Substitutions in an antibody Fv against an anticodon-binding domain protein

The target was an aminoacyl-tRNA synthetase class I anticodon-binding domain-containing protein from Pseudomonadota.

Target sequence (residues cited without a prefix): MVLSCDSLFADKINYDEASAGKFLKNEIISPLEDVVDSLRESDWNQESISEALKSVCEKHEIGFGKIGQPIRIAVTGGTQSPSIDQTLILLDQETVVDRIDAAIEYIKENSNEET

Starting Fv (heavy chain H: and light chain L:, each numbered sequentially): VH: EVQLQQSGPELVKPGASVKMSCKASGYTFADYDMHWVKQKPGQGLEWIGYIDLYEGTIKYNEKFKGKATLTSDKSSSTAYMELSSLTSEDSAVYYCARWLSLEYWGQGTLVTVSA VL: DIVMTQSPATLSVTPGDRVSLSCRASQSIRNLVHWYRQKSHESPRLLIKYASTLESGIPSRFSGSGSGSDFTLSINSVEPEDVGVYYCQNSRGGKFTFGSGTKLEIK

Structure prediction before any mutation:
Amino acid sequence: MVLSCDSLFADKINYDEASAGKFLKNEIISPLEDVVDSLRESDWNQESISEALKSVCEKHEIGFGKIGQPIRIAVTGGTQSPSIDQTLILLDQETVVDRIDAAIEYIKENSNEET
Amino acid sequence: EVQLQQSGPELVKPGASVKMSCKASGYTFADYDMHWVKQKPGQGLEWIGYIDLYEGTIKYNEKFKGKATLTSDKSSSTAYMELSSLTSEDSAVYYCARWLSLEYWGQGTLVTVSA
Amino acid sequence: DIVMTQSPATLSVTPGDRVSLSCRASQSIRNLVHWYRQKSHESPRLLIKYASTLESGIPSRFSGSGSGSDFTLSINSVEPEDVGVYYCQNSRGGKFTFGSGTKLEIK
Repeated sequence: MVLSCDSLFADKINYDEASAGKFLKNEIISPLEDVVDSLRESDWNQESISEALKSVCEKHEIGFGKIGQPIRIAVTGGTQSPSIDQTLILLDQETVVDRIDAAIEYIKENSNEET
Repeated sequence: EVQLQQSGPELVKPGASVKMSCKASGYTFADYDMHWVKQKPGQGLEWIGYIDLYEGTIKYNEKFKGKATLTSDKSSSTAYMELSSLTSEDSAVYYCARWLSLEYWGQGTLVTVSA
Repeated sequence: DIVMTQSPATLSVTPGDRVSLSCRASQSIRNLVHWYRQKSHESPRLLIKYASTLESGIPSRFSGSGSGSDFTLSINSVEPEDVGVYYCQNSRGGKFTFGSGTKLEIK
């Protein structure tokens, strides 16, 4: 199972619109901000990435499902990928952090446009 | 409330196999890792491995590869561990415990290997 | 693999004493250490997670400190119900290694 070549080399990610609408919600902004902070300080291997993500979930008292799909969408644009740690390790740390930050900004922009 | 209910004690002969269960309730089973821990009588705790129920991946302590096999049934919210080729060294209490910091533990399953 | 070394092996105290239990990792594990108490004939119970975070429902007389490779569990006024074996555990690197335990006894 492999990540597509397009997402490995893309400058920016186009989100699957239905998936983003379903999963990129205001309630996950705070967990995702902590994900960014934790991944920025993490060693870049599968075990450390998995530890960082699960630790954020434990801090927020949420199950892994709450951040799993949002992170996939942030880094690949969709919900189909290998396990999250396998997916993230295929990208460099800065790219992952930047894509999750962009997803956080996307969520903030869309909530401000609510009427 | 979160509960982990383990199967009852097992008395088995050397060379046999045993499969024990850990039934979870009170939370979304598939969102949390399930760990297994061994404790020989009068001795300390030894980590066996975990199954990541969200991603479907399994990690073993190297000492238990080939000895322990971790599986699950998400429809019944039950994790399983099978121990093969039993010897007297496998006589112990075996615990299941949930998540990264092992915040919830089952009551333990006593396995006694006797000629 | 990361080795977790606990000391002392046994600690005998009087109720009301302040006690400290040591746990050392063979390499840095940042704050990825957790502490458990196991009373006789019971399952272990999580007390402190991530070096210093008190688990919900655990009395405030318990605290944890340290980072990197040296960690301490403190009980500021031991109660009779605190008798048991205390384990620390590393969770860094996808390895979940336990220390050998410190037995806490009442004189």

Every structure and binding effect described here was computed, not measured.

Trial 1 made H:Asp52→Asn + H:Ser101→Glu. The aspartate had formed a salt bridge with target Lys54, and the serine a hydrogen bond with target Glu58. Predicted affinity fell steeply below that of the starting design, which remained the baseline. The variant could not be placed reliably, plausibly because it lost an attraction to Lys54 and gained a repulsion from Glu58.

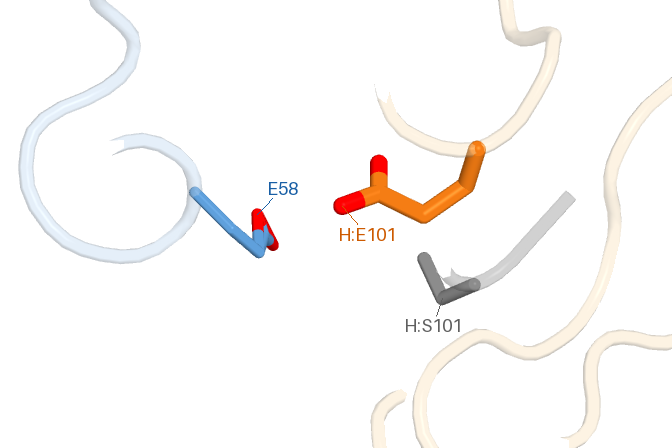
H:Ser101→Glu beside Glu58, with the old side chain gray, the new one orange and the target's residues blue. Throughout, dashed lines are the polar contacts of just the one model drawn; only those that persist from model to model count as bonds in the text.

Trial 2 changed only the serine bonded to Glu58, through H:Ser101→Glu. What followed was a severe impairment of predicted binding, again without a dependable pose. This substitution was thus damaging by itself, probably because it set one carboxylate against another.

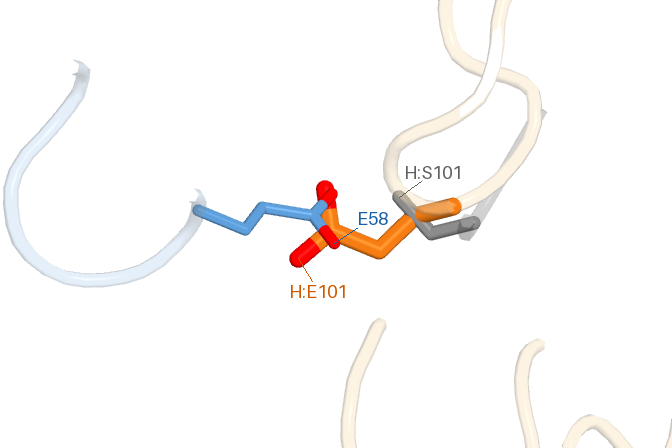
H:Ser101→Glu near Glu58, laid onto the earlier design's pose.

Trial 3, H:Trp99→Arg, replaced a ring that lay against Lys54, Glu58 and Phe64. The variant was predicted to outperform the baseline and took its place. The arginine kept contact with Glu58 and hydrogen-bonded to the backbone of Cys57 and Ile62. Elsewhere, H:Tyr50 gained a bond to Lys54, while H:Asp31 and H:Tyr32 lost some contacts. A long, positive hydrogen-bond donor apparently suited this patch of backbone carbonyls beside an acid.

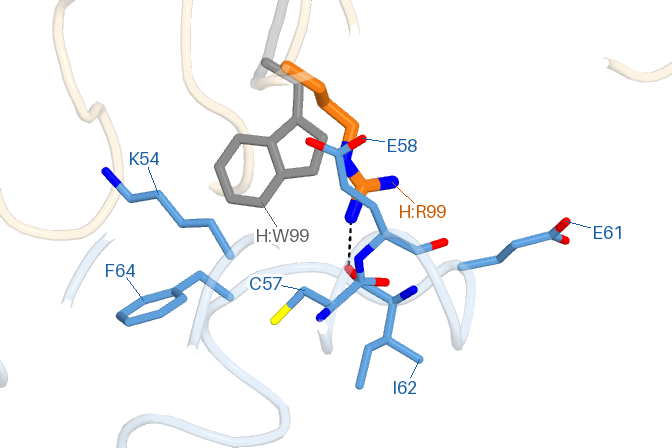
H:Trp99→Arg among Lys54, Cys57, Glu58, Ile62 and Phe64.

Trial 4 made H:Glu55→Asp + L:Gly93→Leu. The glutamate had paired with Arg72 and touched Phe64 and Ser83, while the glycine had grazed Glu47, Ser48 and Glu51. Bearing both substitutions, the binder was expected to bind much less strongly. The leucine rested on Ser48, but the aspartate lost Arg72 and sat near the like-charged Asp85. Shortening the acid was the likelier cause, though it was not tested alone.

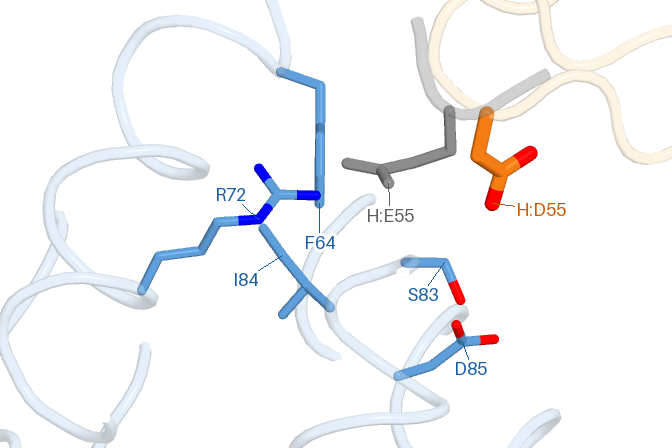
H:Glu55→Asp with Phe64, Arg72, Ser83 and Asp85.

Trial 5, H:Asp33→Glu, lengthened a side chain that both pressed against Lys54 and formed a salt bridge with it. This was a major setback for modelled binding. The glutamate kept the bridge but not the packing, and H:Asp52 lost its own bridge to Lys54. The extra methylene probably disturbed a closely fitted arrangement of acids around the lysine.

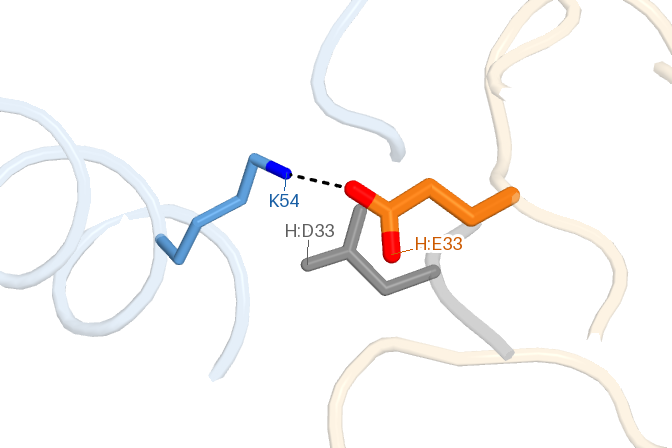
H:Asp33→Glu beside Lys54.

Trial 6, H:Tyr50→Ala + L:Gly93→Asp, replaced a hydrogen-bond partner of Lys54 and the glycine bordering Glu47, Ser48 and Glu51. According to the model, binding decreased greatly. No reliable pose emerged, and either the missing tyrosine or an acid placed among acids could have been responsible.

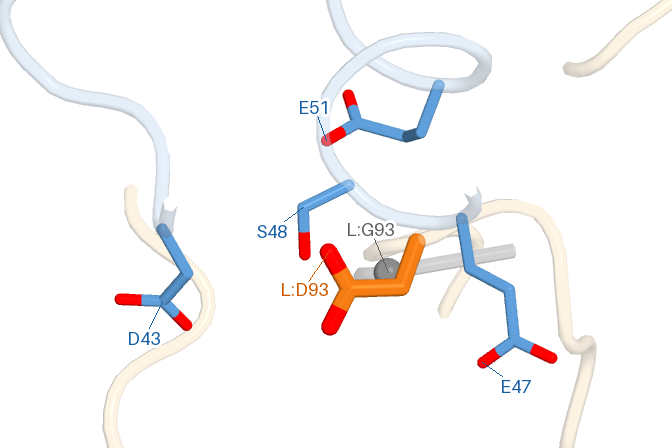
L:Gly93→Asp near Asp43, Glu47, Ser48 and Glu51, laid onto the earlier design's pose.

Trial 7, L:Gly94→Asp, altered the neighbouring glycine, which had only brushed Glu47 and Glu51. Predicted affinity dropped. The aspartate touched Glu47 and hydrogen-bonded to Ser50, but the cost of a negative charge near those glutamates probably outweighed the new contacts.

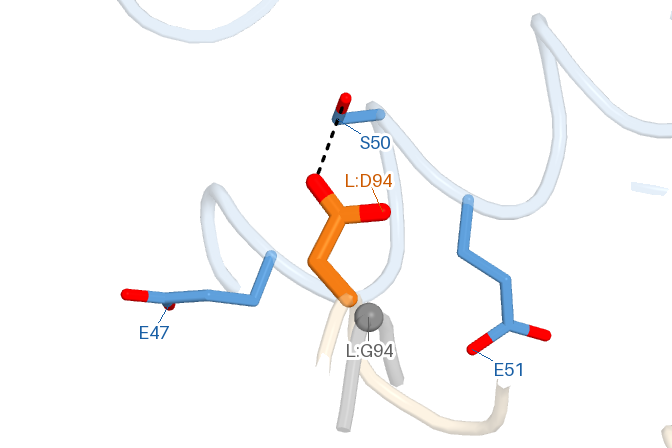
L:Gly94→Asp with Glu47, Ser50 and Glu51.

Trial 8 changed the binder by H:Asp33→Gly + H:Asp52→Ala, at the aspartates paired with Lys54. Computed binding was heavily impaired, and the complex could not be modelled with confidence. The lysine had presumably lost the countercharges that held it in the interface.

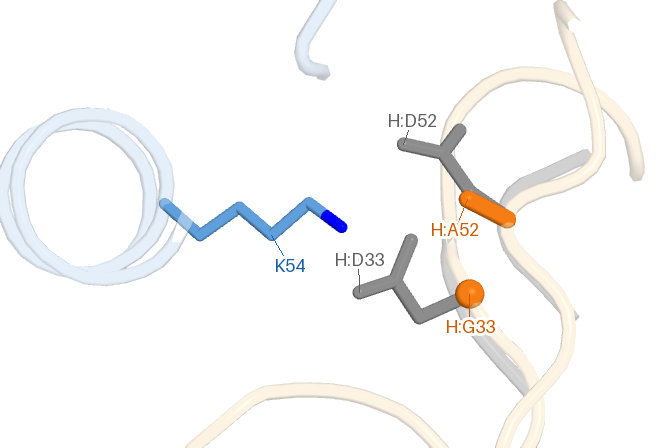
H:Asp33→Gly + H:Asp52→Ala around Lys54, laid onto the earlier design's pose.

Trial 9 made H:Leu100→Lys + H:Ser101→Tyr. Both old residues had bonded to Glu58 through their backbones, the serine also through its hydroxyl, and the leucine had touched Glu51. In the prediction, the variant fell far short of the baseline. With no trustworthy pose, crowding by the tyrosine and repulsion between the new lysine and target Lys54 remained only possibilities.

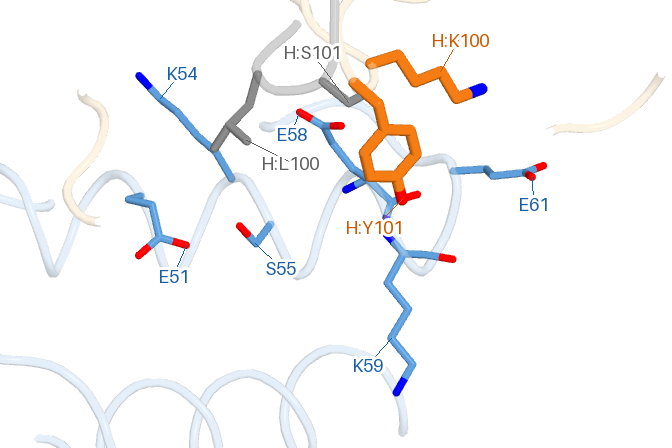
H:Leu100→Lys + H:Ser101→Tyr near Glu51, Lys54 and Glu58, laid onto the earlier design's pose.

Trial 10, H:Arg99→Val, replaced the arginine that lay along Glu58 and reached the backbone of Cys57 and Ile62. With valine, the binder was predicted to bind far more weakly and had no settled pose. A short, nonpolar branch probably supplied neither arginine's hydrogen bonds nor tryptophan's broad packing.

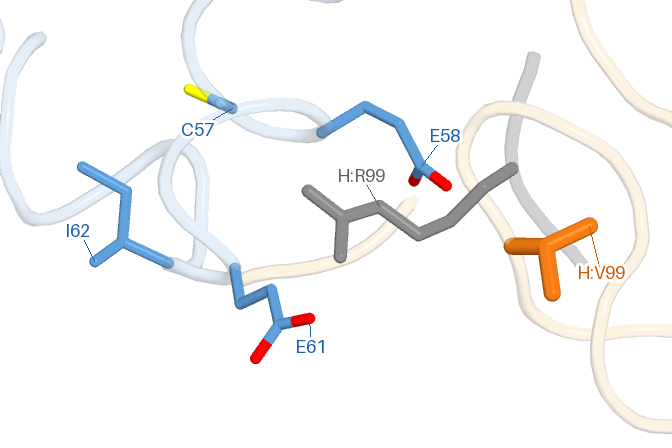
H:Arg99→Val with Cys57, Glu58, Glu61 and Ile62.

Trial 11, H:Leu100→Ile, reshaped the residue that touched Glu51 and bonded through its backbone to Glu58. The change was about neutral for predicted binding and was not kept. Isoleucine preserved those contacts and also met Lys54, suggesting that either aliphatic shape fitted.

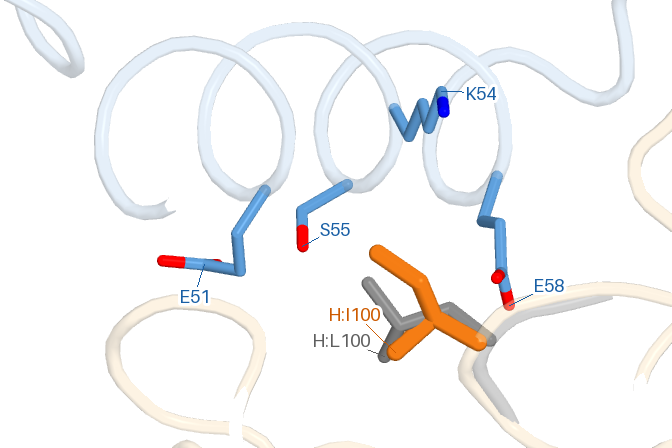
H:Leu100→Ile with Glu51, Lys54, Ser55 and Glu58.

Trial 12 made L:Arg30→Ser + L:Gly94→Pro. The arginine had formed a salt bridge with Glu51, and the glycine had skimmed Glu47 and Glu51. According to the model, the pair decreased binding. Neither new residue held a lasting contact with the target. The lost bridge was a plausible cause, although proline might also have constrained its loop.

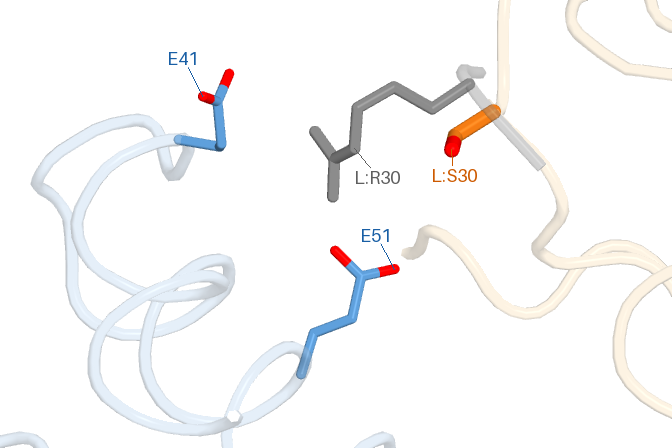
L:Arg30→Ser with Glu41 and Glu51.

Trial 13, H:Asp31→Leu, changed a residue whose backbone hydrogen-bonded to that of Phe64. Predicted affinity declined. The leucine made only glancing contact with Phe64, so the side chain may have influenced how well the backbone was positioned.

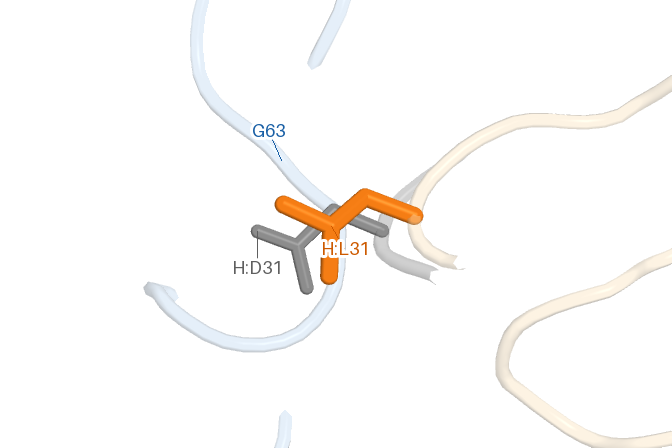
H:Asp31→Leu beside Gly63.

Trial 14 introduced L:Gly93→Asn + L:Gly94→Leu. Both glycines had made faint contact with Glu47 and Glu51, and the first also with Ser48. Predicted binding was enhanced, and this variant became the baseline. The asparagine hydrogen-bonded to Ser48, and the leucine settled against Ser50, Glu51 and Lys54, although H:Tyr50 lost its bond to Lys54. Uncharged side chains apparently filled space here without repelling the glutamates, but their separate shares were unknown.

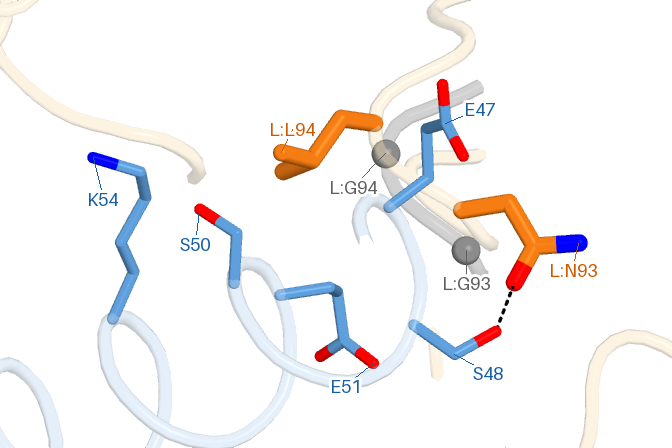
L:Gly93→Asn + L:Gly94→Leu with Glu47, Ser48, Ser50, Glu51 and Lys54.

Trial 15 made H:Leu100→Tyr + L:Asn93→Arg. The leucine's backbone had bonded to Glu58, and the asparagine to Ser48. The variant was predicted to underperform the baseline. Tyrosine kept the backbone bond and spread over Glu51, Lys54 and Glu58, while arginine lost Ser48 and scarcely reached Glu47 or Glu51. The lost hydrogen bond or the ring's bulk could have explained the result.

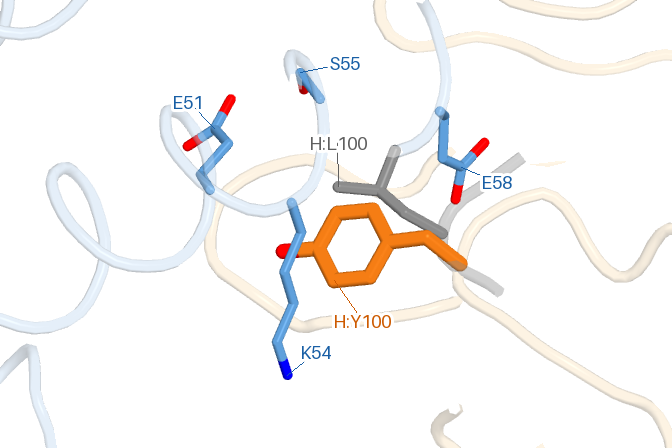
H:Leu100→Tyr with Glu51, Lys54, Ser55 and Glu58.

Trial 16 made L:Lys49→Arg + L:Leu94→Ile. The lysine, a framework residue, had hardly reached Glu58, and the leucine had rested on Ser50, Glu51 and Lys54. Bearing this pair, the binder was predicted to bind more strongly and became the baseline. Isoleucine kept the same partners, while L:Arg49 and H:Arg99 both formed salt bridges with Glu58, the latter giving up its bond to Ile62. An unfavourable approach of H:Glu103 to Glu58 also disappeared. Better charge pairing was the likely reason, though neither substitution was isolated.

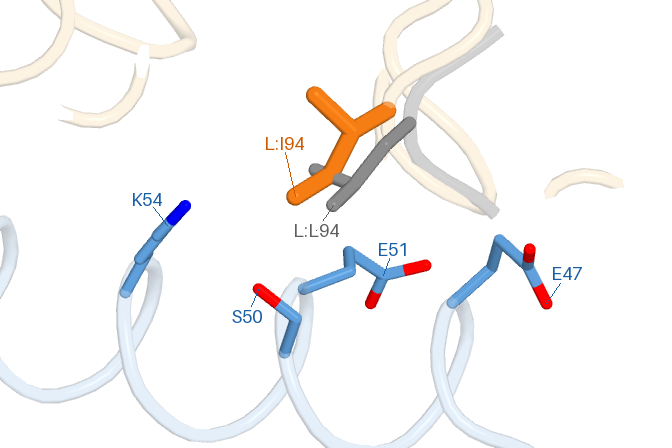
L:Leu94→Ile with Glu47, Ser50, Glu51 and Lys54.

Trial 17 made H:Tyr32→Leu + H:Leu100→Phe. The tyrosine had covered Ile62 and Gly63 and bonded to the Gly63 backbone, while H:Leu100 had touched Lys54 and Glu58. The pair was a setback for predicted binding. H:Leu32 only grazed the tyrosine's partners, H:Phe100 lay against Glu51 and Lys54, and H:Arg99 lost its salt bridge. Either substitution could have loosened the fit.

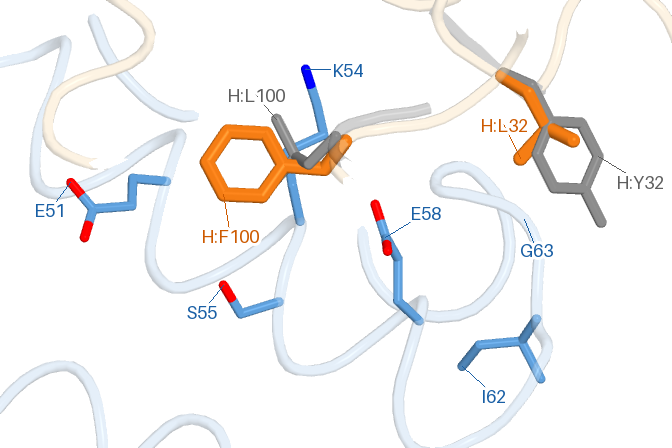
H:Tyr32→Leu + H:Leu100→Phe with Glu51, Lys54, Glu58, Ile62 and Gly63.

The best design overall carried H:Trp99→Arg + L:Lys49→Arg + L:Gly93→Asn + L:Gly94→Ile. It was predicted to bind far better than the start, with a confidently modelled interface.

Final sequence: VH: EVQLQQSGPELVKPGASVKMSCKASGYTFADYDMHWVKQKPGQGLEWIGYIDLYEGTIKYNEKFKGKATLTSDKSSSTAYMELSSLTSEDSAVYYCARRLSLEYWGQGTLVTVSA VL: DIVMTQSPATLSVTPGDRVSLSCRASQSIRNLVHWYRQKSHESPRLLIRYASTLESGIPSRFSGSGSGSDFTLSINSVEPEDVGVYYCQNSRNIKFTFGSGTKLEIK

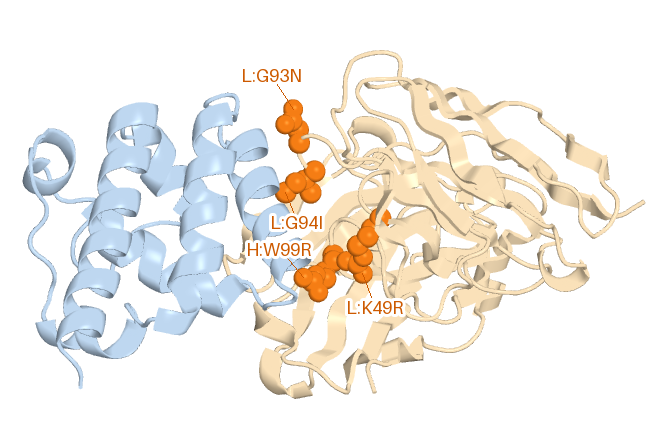
The final complex, with the target pale blue, the binder pale orange and side chains that differ from the start as orange spheres.

The predictions favoured a binder that matched the charges along the target helix running through Glu47, Glu51, Lys54 and Glu58. Lys54 called for short acids at H:Asp33 and H:Asp52. Glu58 was best served by the long cations H:Arg99 and L:Arg49, with hydrogen bonds from L:Tyr50 and the small H:Ser101. Farther out, L:Arg30 paired with Glu51 and H:Glu55 with Arg72, while the untested H:Lys59 and L:Arg92 paired with Glu47 and Asp43.

Around those charges, the predictions favoured a neutral polar side chain at L:Asn93, aliphatic ones at L:Ile94 and H:Leu100, and keeping H:Asp31 and H:Tyr32 against the target backbone at Gly63 and Phe64. They argued against adding acids near the target's glutamates, stripping the acids around Lys54, or putting a small nonpolar residue in place of H:Arg99. Aromatic replacements for H:Leu100 appeared only in losing pairs. Even exchanges between aspartate and glutamate deserved caution, since reach seemed to matter as well as charge.